# Mutating a nanobody against a DUF4469 domain-containing protein

The target, a DUF4469 domain-containing protein from an Anaerolineales bacterium: MPIYYALFENNLTSDPDDYMAMVQPIGAADLDAIIERMIQQGSTVTKADTVSVLEDYFTTIENMLLEGMNVNTPMANFGTSIKGVFNGRTDSFNASRHQISATISPGTRLRNAIAQRAQPSKQEASKPTPNPLEYIDISSGTRNGILTPGSMGQIVGHRLKFKADDSNQGIFFIAANGTETRVTVIGRNMPADLMFMVPTGLNTGNYILEVRAAFASEDIRKGTLAAKLTVS

The starting nanobody: QVQLVESGGGLVQAGGSLRLSCAASGSISSALGMGWYRQAPGKQRELVAAIFENGTPYYADSVKGRFTLSRDNAKNTVYLQMNSLKPEDTAVYYCNVYLDKPYWGQGTQVTVSS

This is the structural model for those sequences.
């Protein structure tokens, strides 16, 4: 039985090739589901007795921790901790500055079961796409409205960086008749920010702004600005 | 807030040269783009030359090979060297610098006589 995972970009770095894994659970089980499976697997005790024993187990762990003990079991190790900064050795616990918290860590049996028997299986994450959020016409300062041919433009958004030497990637203006014009003069090419020359040959009309880029796969992905842009 | 002041315009005969200067009241070293626009009577303002943060230049086809844009970050100044001037180059020339927003000068007149 596999443990499914998917890869996602690491938001703690700006490197687009740095990924981290997230486990993708096939479902979730609660205490009732555990008890029902125990009964199905041939337990000789009733459901009612099983519930009573488990409740006694929970209560006993709570009481032992509150009495100042650590509780170590094959599945989990239970303890307490205090959070907050103490100012010098004469300071003492103060509920406005400190908090007592429960702690739990995997027991030896649980750690060994996962380490020895887990079977990871990769799933495809939702594929990232360029996300242009805002267009700025630099000569007018207008946002998400005016497109001025032969002037400077700026796109702000996410995952915008592209390889300029690949003619399939870049910034495209798409006219109402479907004609595409690729931007050829790029001044800034960053994941959150593009600065460029708007092509001079754009006729009067409405345009779709589209960014095309390749990510970890070699597949080109496309993202469009929600607002249409107008050349007058 | 940044103020831009253009200078170096004037009257020149066809084939002559002029050098426009644009002095900024503050640092331009962090500009995302800067350049020169021009506007002839009865025409729309057009971009003549630009340079981006990464050093990439742009020149309109009508001036390519004749005009050269440069900058001096220590003096907070943008220059436009205009050679082989033609009557068609007659216009008011405006400096533009994009820092946190676009800033414009008031313009300098260039007149090229035949």
């Amino acid at each position: 039985m596999p443990i499914y995972y998917a890869l996602f970009e690491n938001n703690l770095t700006s490197d687009p090739d740095d990924y981290m894994a997230m486990v993708q659970p096939i479902g979730a089980a609660d205490l009732d589901a555990i008890i029902e499976r125990m009964i199905q697997q041939g337990s000789t005790v009733t459901k009612a007795d099983t519930v009573s024993v488990l409740e006694d187990y929970f209560t006993t762990i709570e009481n032992m921790l509150l009495e100042g003990m650590n509780v170590n079991t094959p599945m989990a190790n239970f303890g307490t901790s205090i959070k907050g900064v103490f100012n010098g050795r004469t300071d003492s616990f103060n509920a406005s500055r400190h908090q007592i918290s429960a702690t739990i860590s995997p027991g030896t049996r649980l750690r060994n079961a996962i380490a020895q028997r887990a079977q990871p299986s990769k799933q495809e994450a939702s594929k990232p796409t360029p996300n242009p959020l805002e267009y700025i016409d630099i000569s007018s300062g207008t946002r998400n409205g005016i497109l001025t041919p032969g002037s400077m433009g700026q796109i702000v958004g996410h995952r915008l960086k592209f390889k300029a030497d690949d003619s399939n990637q870049g910034i495209f203006f798409i006219a109402a008749n479907g004609t595409e014009t690729r931007v050829t003069v790029i001044g800034r090419n960053m994941p959150a920010d593009l600065m460029f020359m708007v092509p001079t040959g754009l006729n009067t009309g409405n345009y779709i702004l589209e960014v095309r880029a390749a990510f970890a796969s070699e597949d080109i992905r496309k993202g469009t600005l929600a607002a249409k842009l107008t050349v007058s | 807030q940044v103020q831009l002041v253009e200078s170096g315009g004037g009257l020149v005969q066809a084939g002559g040269s002029l050098r426009l200067s644009c002095a900024a009241s503050g640092s331009i070293s962090s500009a995302l783009g800067m350049g020169w626009y021009r506007q002839a009577p009865g025409k729309q303002r057009e971009l003549v030359a630009a340079i981006f943060e990464n050093g990439t230049p742009y020149y309109a086809d009508s001036v390519k090979g004749r005009f050269t844009l440069s900058r001096d970050n220590a003096k907070n100044t943008v220059y436009l060297q205009m050679n082989s001037l033609k009557p068609e180059d007659t216009a008011v020339y405006y400096c533009n610098v994009y820092l946190d927003k676009p800033y414009w000068g008031q313009g300098t007149q260039v007149t090229v006589s035949s």

The site was a set of strands and adjoining loops, where target Met152, Met195 and Met197 offered a nonpolar surface. The nanobody began with CDR2's Phe52 on these methionines, Glu53 paired with target Arg188, and CDR3's Tyr98 hydrogen-bonded to target Gln154.

Numbering is sequential along each chain, not by an antibody scheme; below, residues up to 104 are the binder's and those from 136 onward the target's. All structures and binding outcomes were computed, and none was measured.

## 1. Y58I and D100G

Tyr58 in CDR2 rested on target Met197, while Asp100 in CDR3 had no stable contact. Given both mutations, predicted binding improved, and this candidate became the parent sequence.

Ile58 reached Val185 as well as Met197, and Ala50 met Met152, although Leu47 and Phe52 left Met197. Isoleucine may suit this nonpolar patch, but the gain could equally have come from Gly100, which still made no lasting contact.

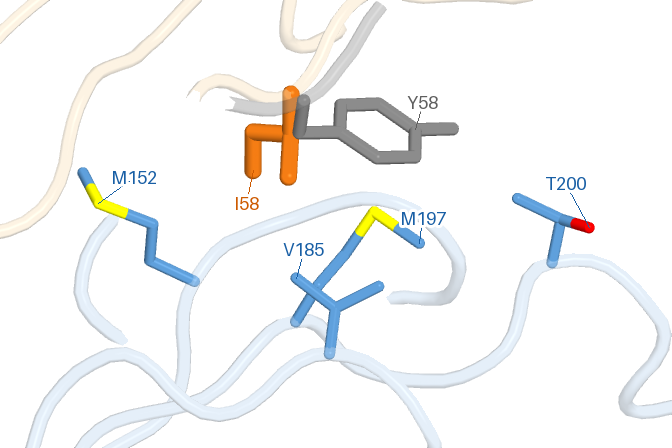
Y58I, old side chain gray and new orange, with target Met152, Val185, Met197 and Thr200 in blue. Each close-up shows one of several predicted models, with close polar atoms joined by dashes; the discussion ignores those that don't recur across predictions.

## 2. L32G and I58V

Leu32 in CDR1 now lay against target Arg188, and Ile58 spanned Val185 and Met197. This candidate was predicted to bind far less tightly than the parent sequence and was dropped.

Gly32 only grazed Arg188, and Val58 kept just Met197. Shortening both side chains probably cost useful packing.

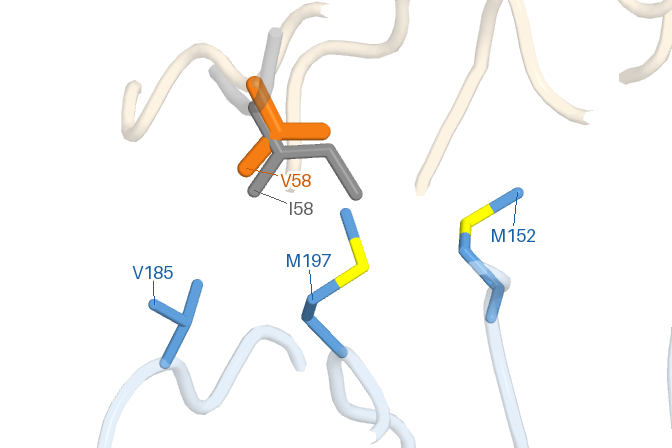
I58V with target Met152, Val185 and Met197.

## 3. G33P and L99D

Gly33 in CDR1 hardly reached target Met152, and Leu99 in CDR3 had no regular partner. The pair seemed to help modelled binding, and both mutations joined the parent sequence.

Pro33 settled on Met195, while Leu32 left Arg188 and Asn54 lost its hydrogen bond to the Ile186 backbone. Proline may have added nonpolar surface or stiffened the loop, though an indirect effect of Asp99, still without a partner, was also possible.

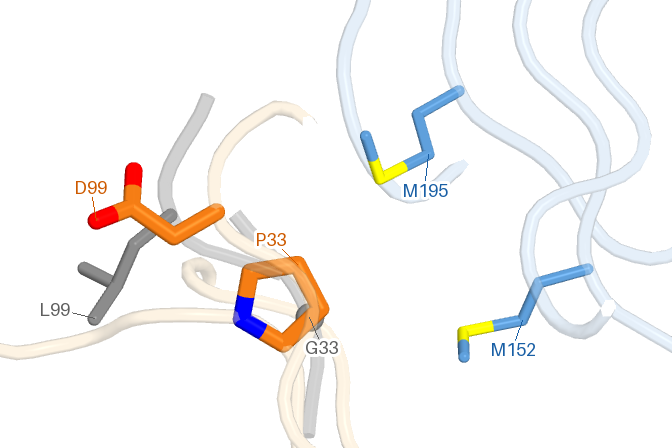
G33P and L99D with target Met152 and Met195.

## 4. F52Y and Y98V

Phe52 covered target Met152, Gly187, Met195 and Phe196; Tyr98 lay on Ile138 and Met195 and hydrogen-bonded to Gln154. With both mutated, binding was expected to fall sharply, so the parent sequence stayed.

No reliable pose emerged. An added hydroxyl might be awkward in Phe52's largely nonpolar surroundings, and valine has neither tyrosine's reach nor its hydroxyl.

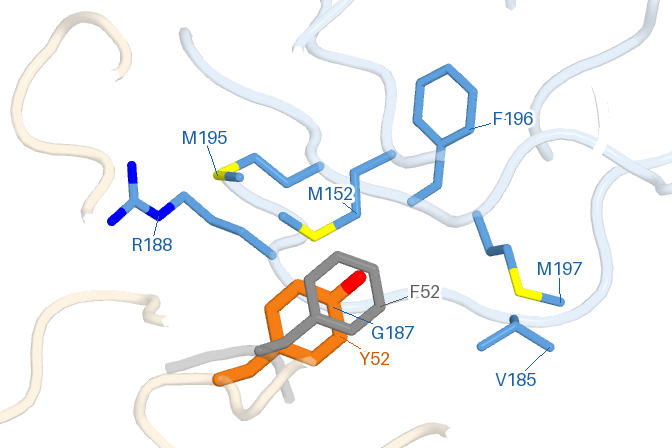
F52Y with target residues including Met152, Gly187, Met195 and Phe196.

## 5. E53D and Y98F

Glu53 formed the salt bridge to target Arg188, and Tyr98 the hydrogen bond to Gln154. Given these mutations, predicted binding diminished, and neither was kept.

Asp53 preserved the bridge. Phe98 touched Ile136 and Ile138 but gave up Gln154 and Met195. Gly100, Pro102 and Trp104 gained contacts along target residues 139 to 143, while Phe52 left Phe196 and Asn54 stopped resting on Gly187. The missing hydroxyl was a plausible cause, though not an isolated one.

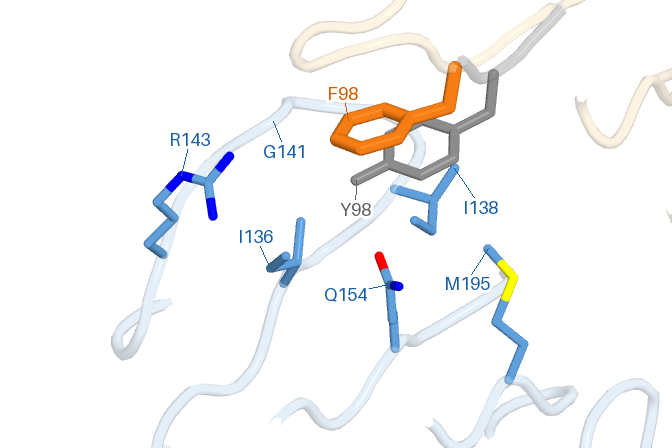
Y98F with target Ile136, Ile138, Gly141, Arg143, Gln154 and Met195.

## 6. N54T and G100I

Asn54 sat against target Gly187 and hydrogen-bonded to its backbone; Gly100 just brushed Arg143. The candidate was modelled as a much weaker binder and was set aside.

Its placement was uncertain. Threonine may not reproduce the amide's bond, or the CDR3 loop may have had trouble accommodating a bulky, branched isoleucine.

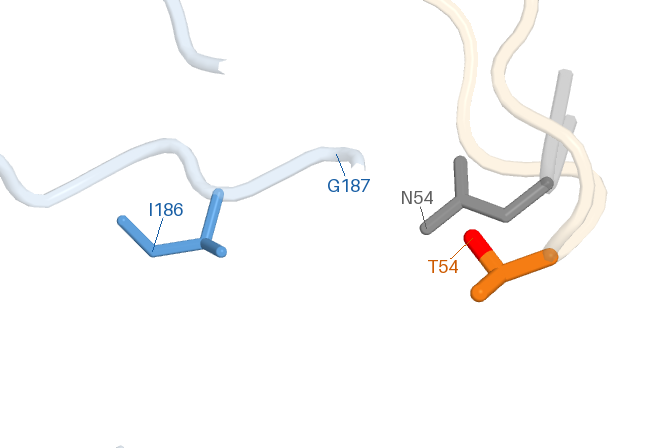
N54T with target Ile186 and Gly187.

## 7. E53T and Y98N

Glu53 paired with target Arg188, while Tyr98 engaged Ile138, Gln154 and Met195. These mutations appeared to hurt predicted binding badly and were discarded.

The complex could not be modelled with confidence. Threonine cannot make a salt bridge, and asparagine offers polarity without a ring, so two anchors may have weakened together.

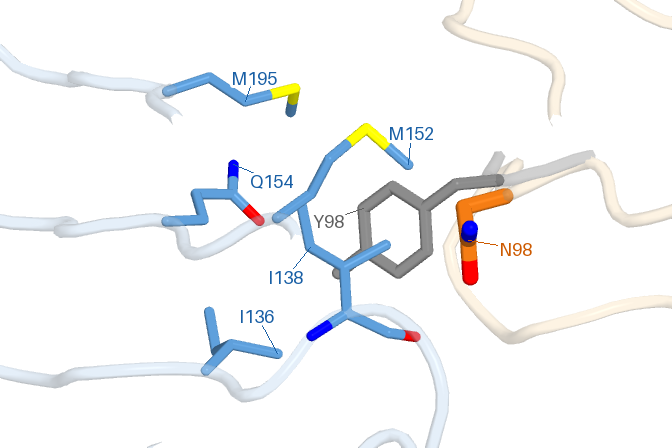
Y98N, laid onto the parent sequence's pose, with target Ile136, Ile138, Met152, Gln154 and Met195.

## 8. N96P and Y98F

Asn96 in CDR3 had no consistent contact, whereas nearby Tyr98 touched target Ile138, Gln154 and Met195. With this pair, binding was expected to decrease, and the parent sequence stood.

Phe98 retained only Ile138, and Pro96 found no partner. Framework Tyr37 gained a hydrogen bond to the Met152 backbone, but Asn54 let go of Gly187. A second setback involving Y98F strengthened the case for the hydroxyl, although proline could also have disturbed the backbone.

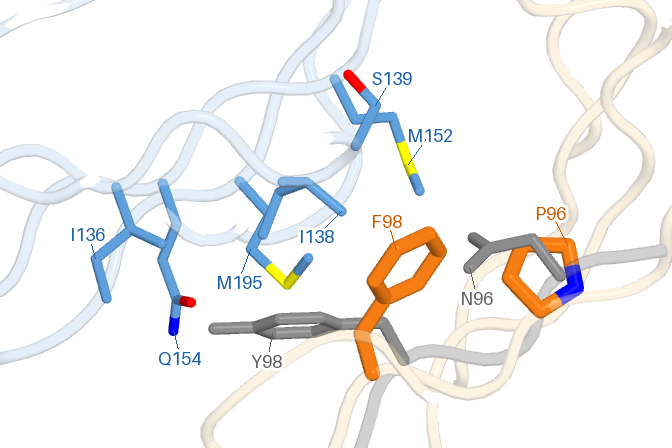
Y98F and N96P with target residues including Ile138, Met152, Gln154 and Met195.

## 9. A50V and N96Y

Ala50 in CDR2 touched target Met152, and Asn96 lacked a steady partner. Given both mutations, predicted binding was about unchanged, and neither was adopted.

Val50 stayed on Met152, Tyr96 reached Ile138, and framework Tyr37 and Leu47 gained contacts. Meanwhile Phe52 lost Phe196 and Asn54 lost Gly187, so gains and losses may have cancelled.

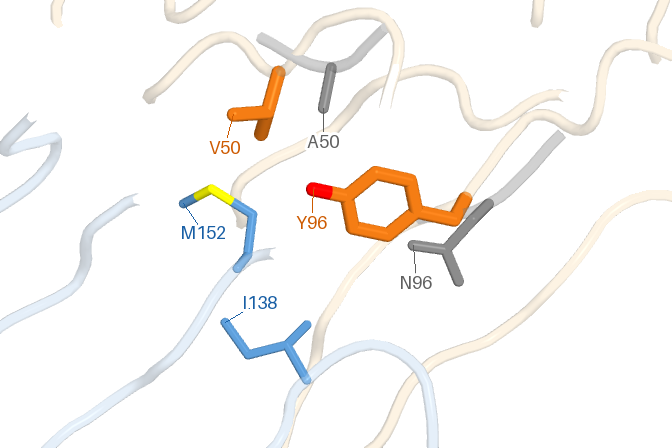
A50V and N96Y with target Ile138 and Met152.

## 10. P33A and I58Y

Pro33 leaned on target Met195, and Ile58 on Val185 and Met197. This candidate was predicted to bind about as tightly as the parent sequence, which was retained.

Ala33 touched Met152 and Tyr58 only Met197, but Leu32 returned to Met195, and Leu47 and Phe52 to Met197. The flexible methionines apparently accepted alternative packing, which cautioned against crediting the earlier gains to Pro33 and Ile58 alone.

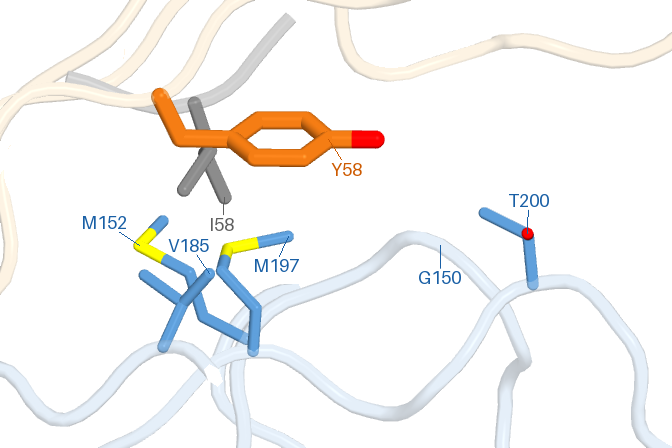
I58Y with target Gly150, Met152, Val185, Met197 and Thr200.

## 11. I58V and Y98H

Ile58 bridged target Val185 and Met197; Tyr98 contacted Ile138, Gln154 and Met195. The pair looked very damaging to computed binding and went no further.

Val58 again missed Val185. His98 kept Met195 and the Gln154 hydrogen bond but lost Ile138, which Trp104 picked up. Preserving that bond apparently could not make up for reduced packing at the mutated positions.

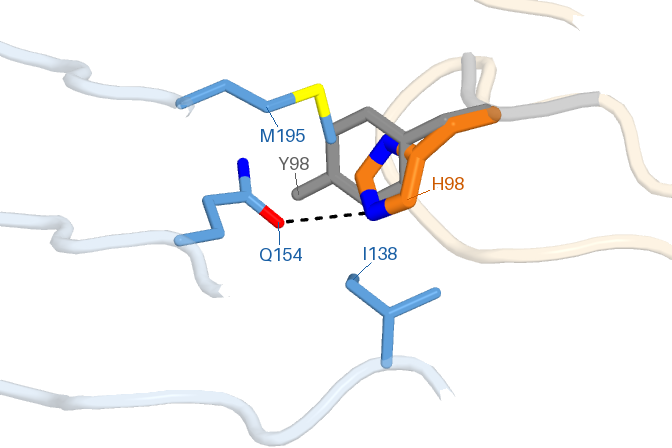
Y98H, with the old binder laid onto the new pose, beside target Ile138, Gln154 and Met195.

## 12. F52S and P102K

Phe52 sat among target Met152, Gly187, Met195 and Phe196, and Pro102 in CDR3 against Ser139 and Gly141. Once both were replaced, binding was expected to drop steeply, and the parent sequence remained.

There was no trustworthy pose to inspect. Losing the aromatic ring was a likely cost, though a long, charged lysine might also have fitted poorly against the target loop.

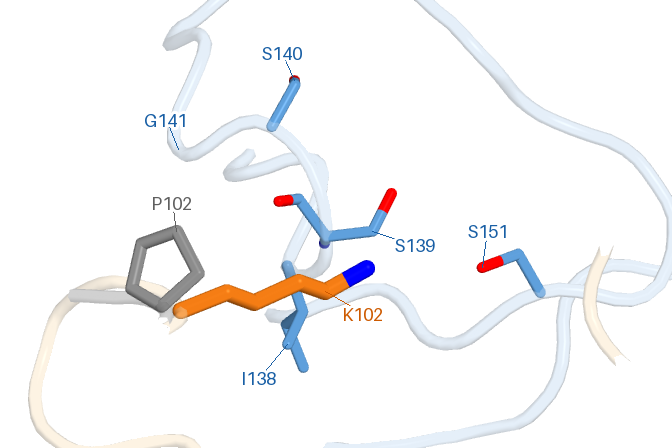
P102K, laid onto the parent sequence's pose, with target Ile138, Ser139, Ser140, Gly141 and Ser151.

## 13. N54F and I58R

Asn54 held the backbone of target Gly187, and Ile58 covered Val185 and Met197. Given these mutations, predicted binding was greatly diminished, and both were rejected.

The nanobody shifted, leaving Phe54 without a stable contact. Arg58 kept Val185 and hydrogen-bonded to the Ile186 backbone but left Met197. Tyr37 and Leu47 made new contacts, while Ala50 lost Met152 and Tyr98 its bond to Gln154. The bulkier pair may have pushed CDR2 out of position.

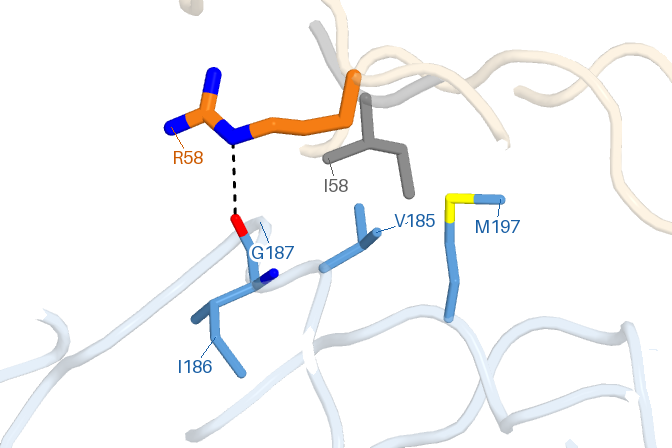
I58R, with the old binder laid onto the new pose, beside target Val185, Ile186, Gly187 and Met197.

## 14. F52M and Y98L

Phe52 and Tyr98 shared target Met195, with their other partners including Met152 and Gln154, respectively. This candidate was predicted to bind far more weakly and was not carried forward.

No dependable arrangement was found. Both replacements were hydrophobic, suggesting that greasiness alone could not stand in for the flat rings or the tyrosine hydroxyl.

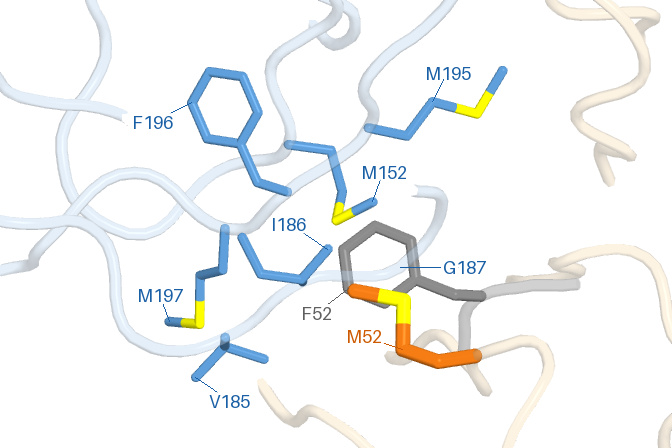
F52M with target residues including Met152, Gly187, Met195 and Phe196.

## 15. P33V and F52S

Pro33 touched target Met195, as did Phe52, which also covered Met152, Gly187 and Phe196. The mutations seemed to hurt modelled binding severely, leaving the parent sequence in place.

Val33 held Met195, but Ser52 merely skimmed Arg188 and Met195. The binder moved, gaining framework contacts while losing the hydrogen bonds to Gly187 and Gln154. The absent ring was the likelier cause, since the other F52S candidate also fared badly.

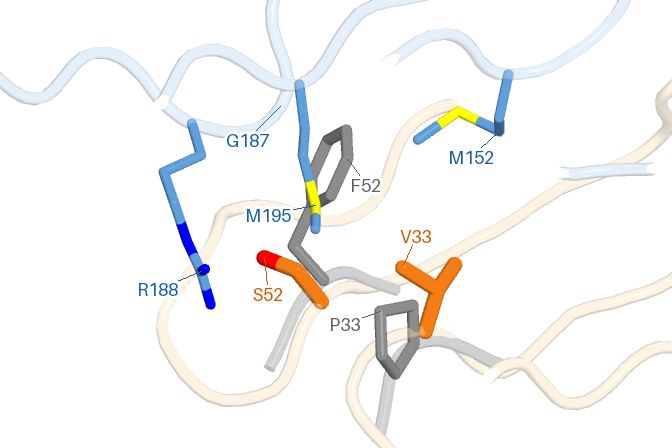
F52S and P33V, with the old binder laid onto the new pose, beside target Met152, Gly187, Arg188 and Met195.

## The final design and what the target favored

Candidate 3 was the best overall, carrying G33P, Y58I, L99D and D100G. Its predicted binding was far better than the starting nanobody's, with moderate confidence in the interface.

Its sequence: QVQLVESGGGLVQAGGSLRLSCAASGSISSALPMGWYRQAPGKQRELVAAIFENGTPIYADSVKGRFTLSRDNAKNTVYLQMNSLKPEDTAVYYCNVYDGKPYWGQGTQVTVSS

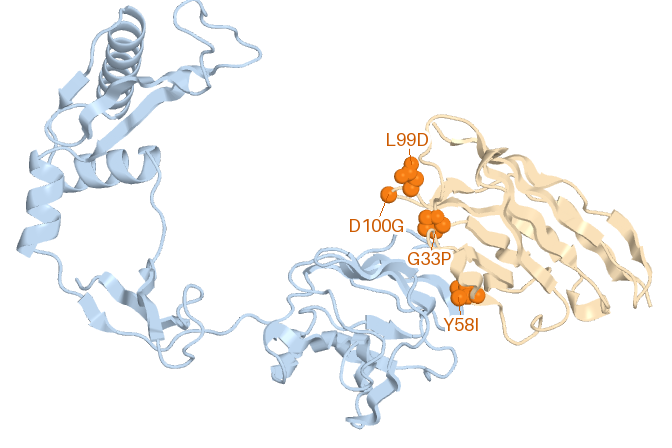
The final complex, target pale blue and binder pale orange, with side chains that differ from the start as orange spheres.

The predictions favored two aromatic anchors on the binder: Phe52 against target Met152 and Met195, and Tyr98 combining packing on Ile138 and Met195 with a hydrogen bond to Gln154. Around them, the best design kept an acid at 53 facing Arg188 and an asparagine at 54 for the Gly187 backbone, while Tyr37, Pro102 and Trp104 rested on Ser139. Compact nonpolar residues suited 33 and 50. Position 58 took isoleucine, or tyrosine alongside Ala33. Asp99 and Gly100 accompanied the gains without contacts that explained them.

Because mutations always came in pairs, these preferences remain inferences. The predictions argued against replacing either aromatic anchor, even conservatively, and against valine or arginine at 58 and threonine or phenylalanine at 54. Extra contacts elsewhere brought no predicted benefit when those around Phe52, Asn54 or Tyr98 were lost from the final design.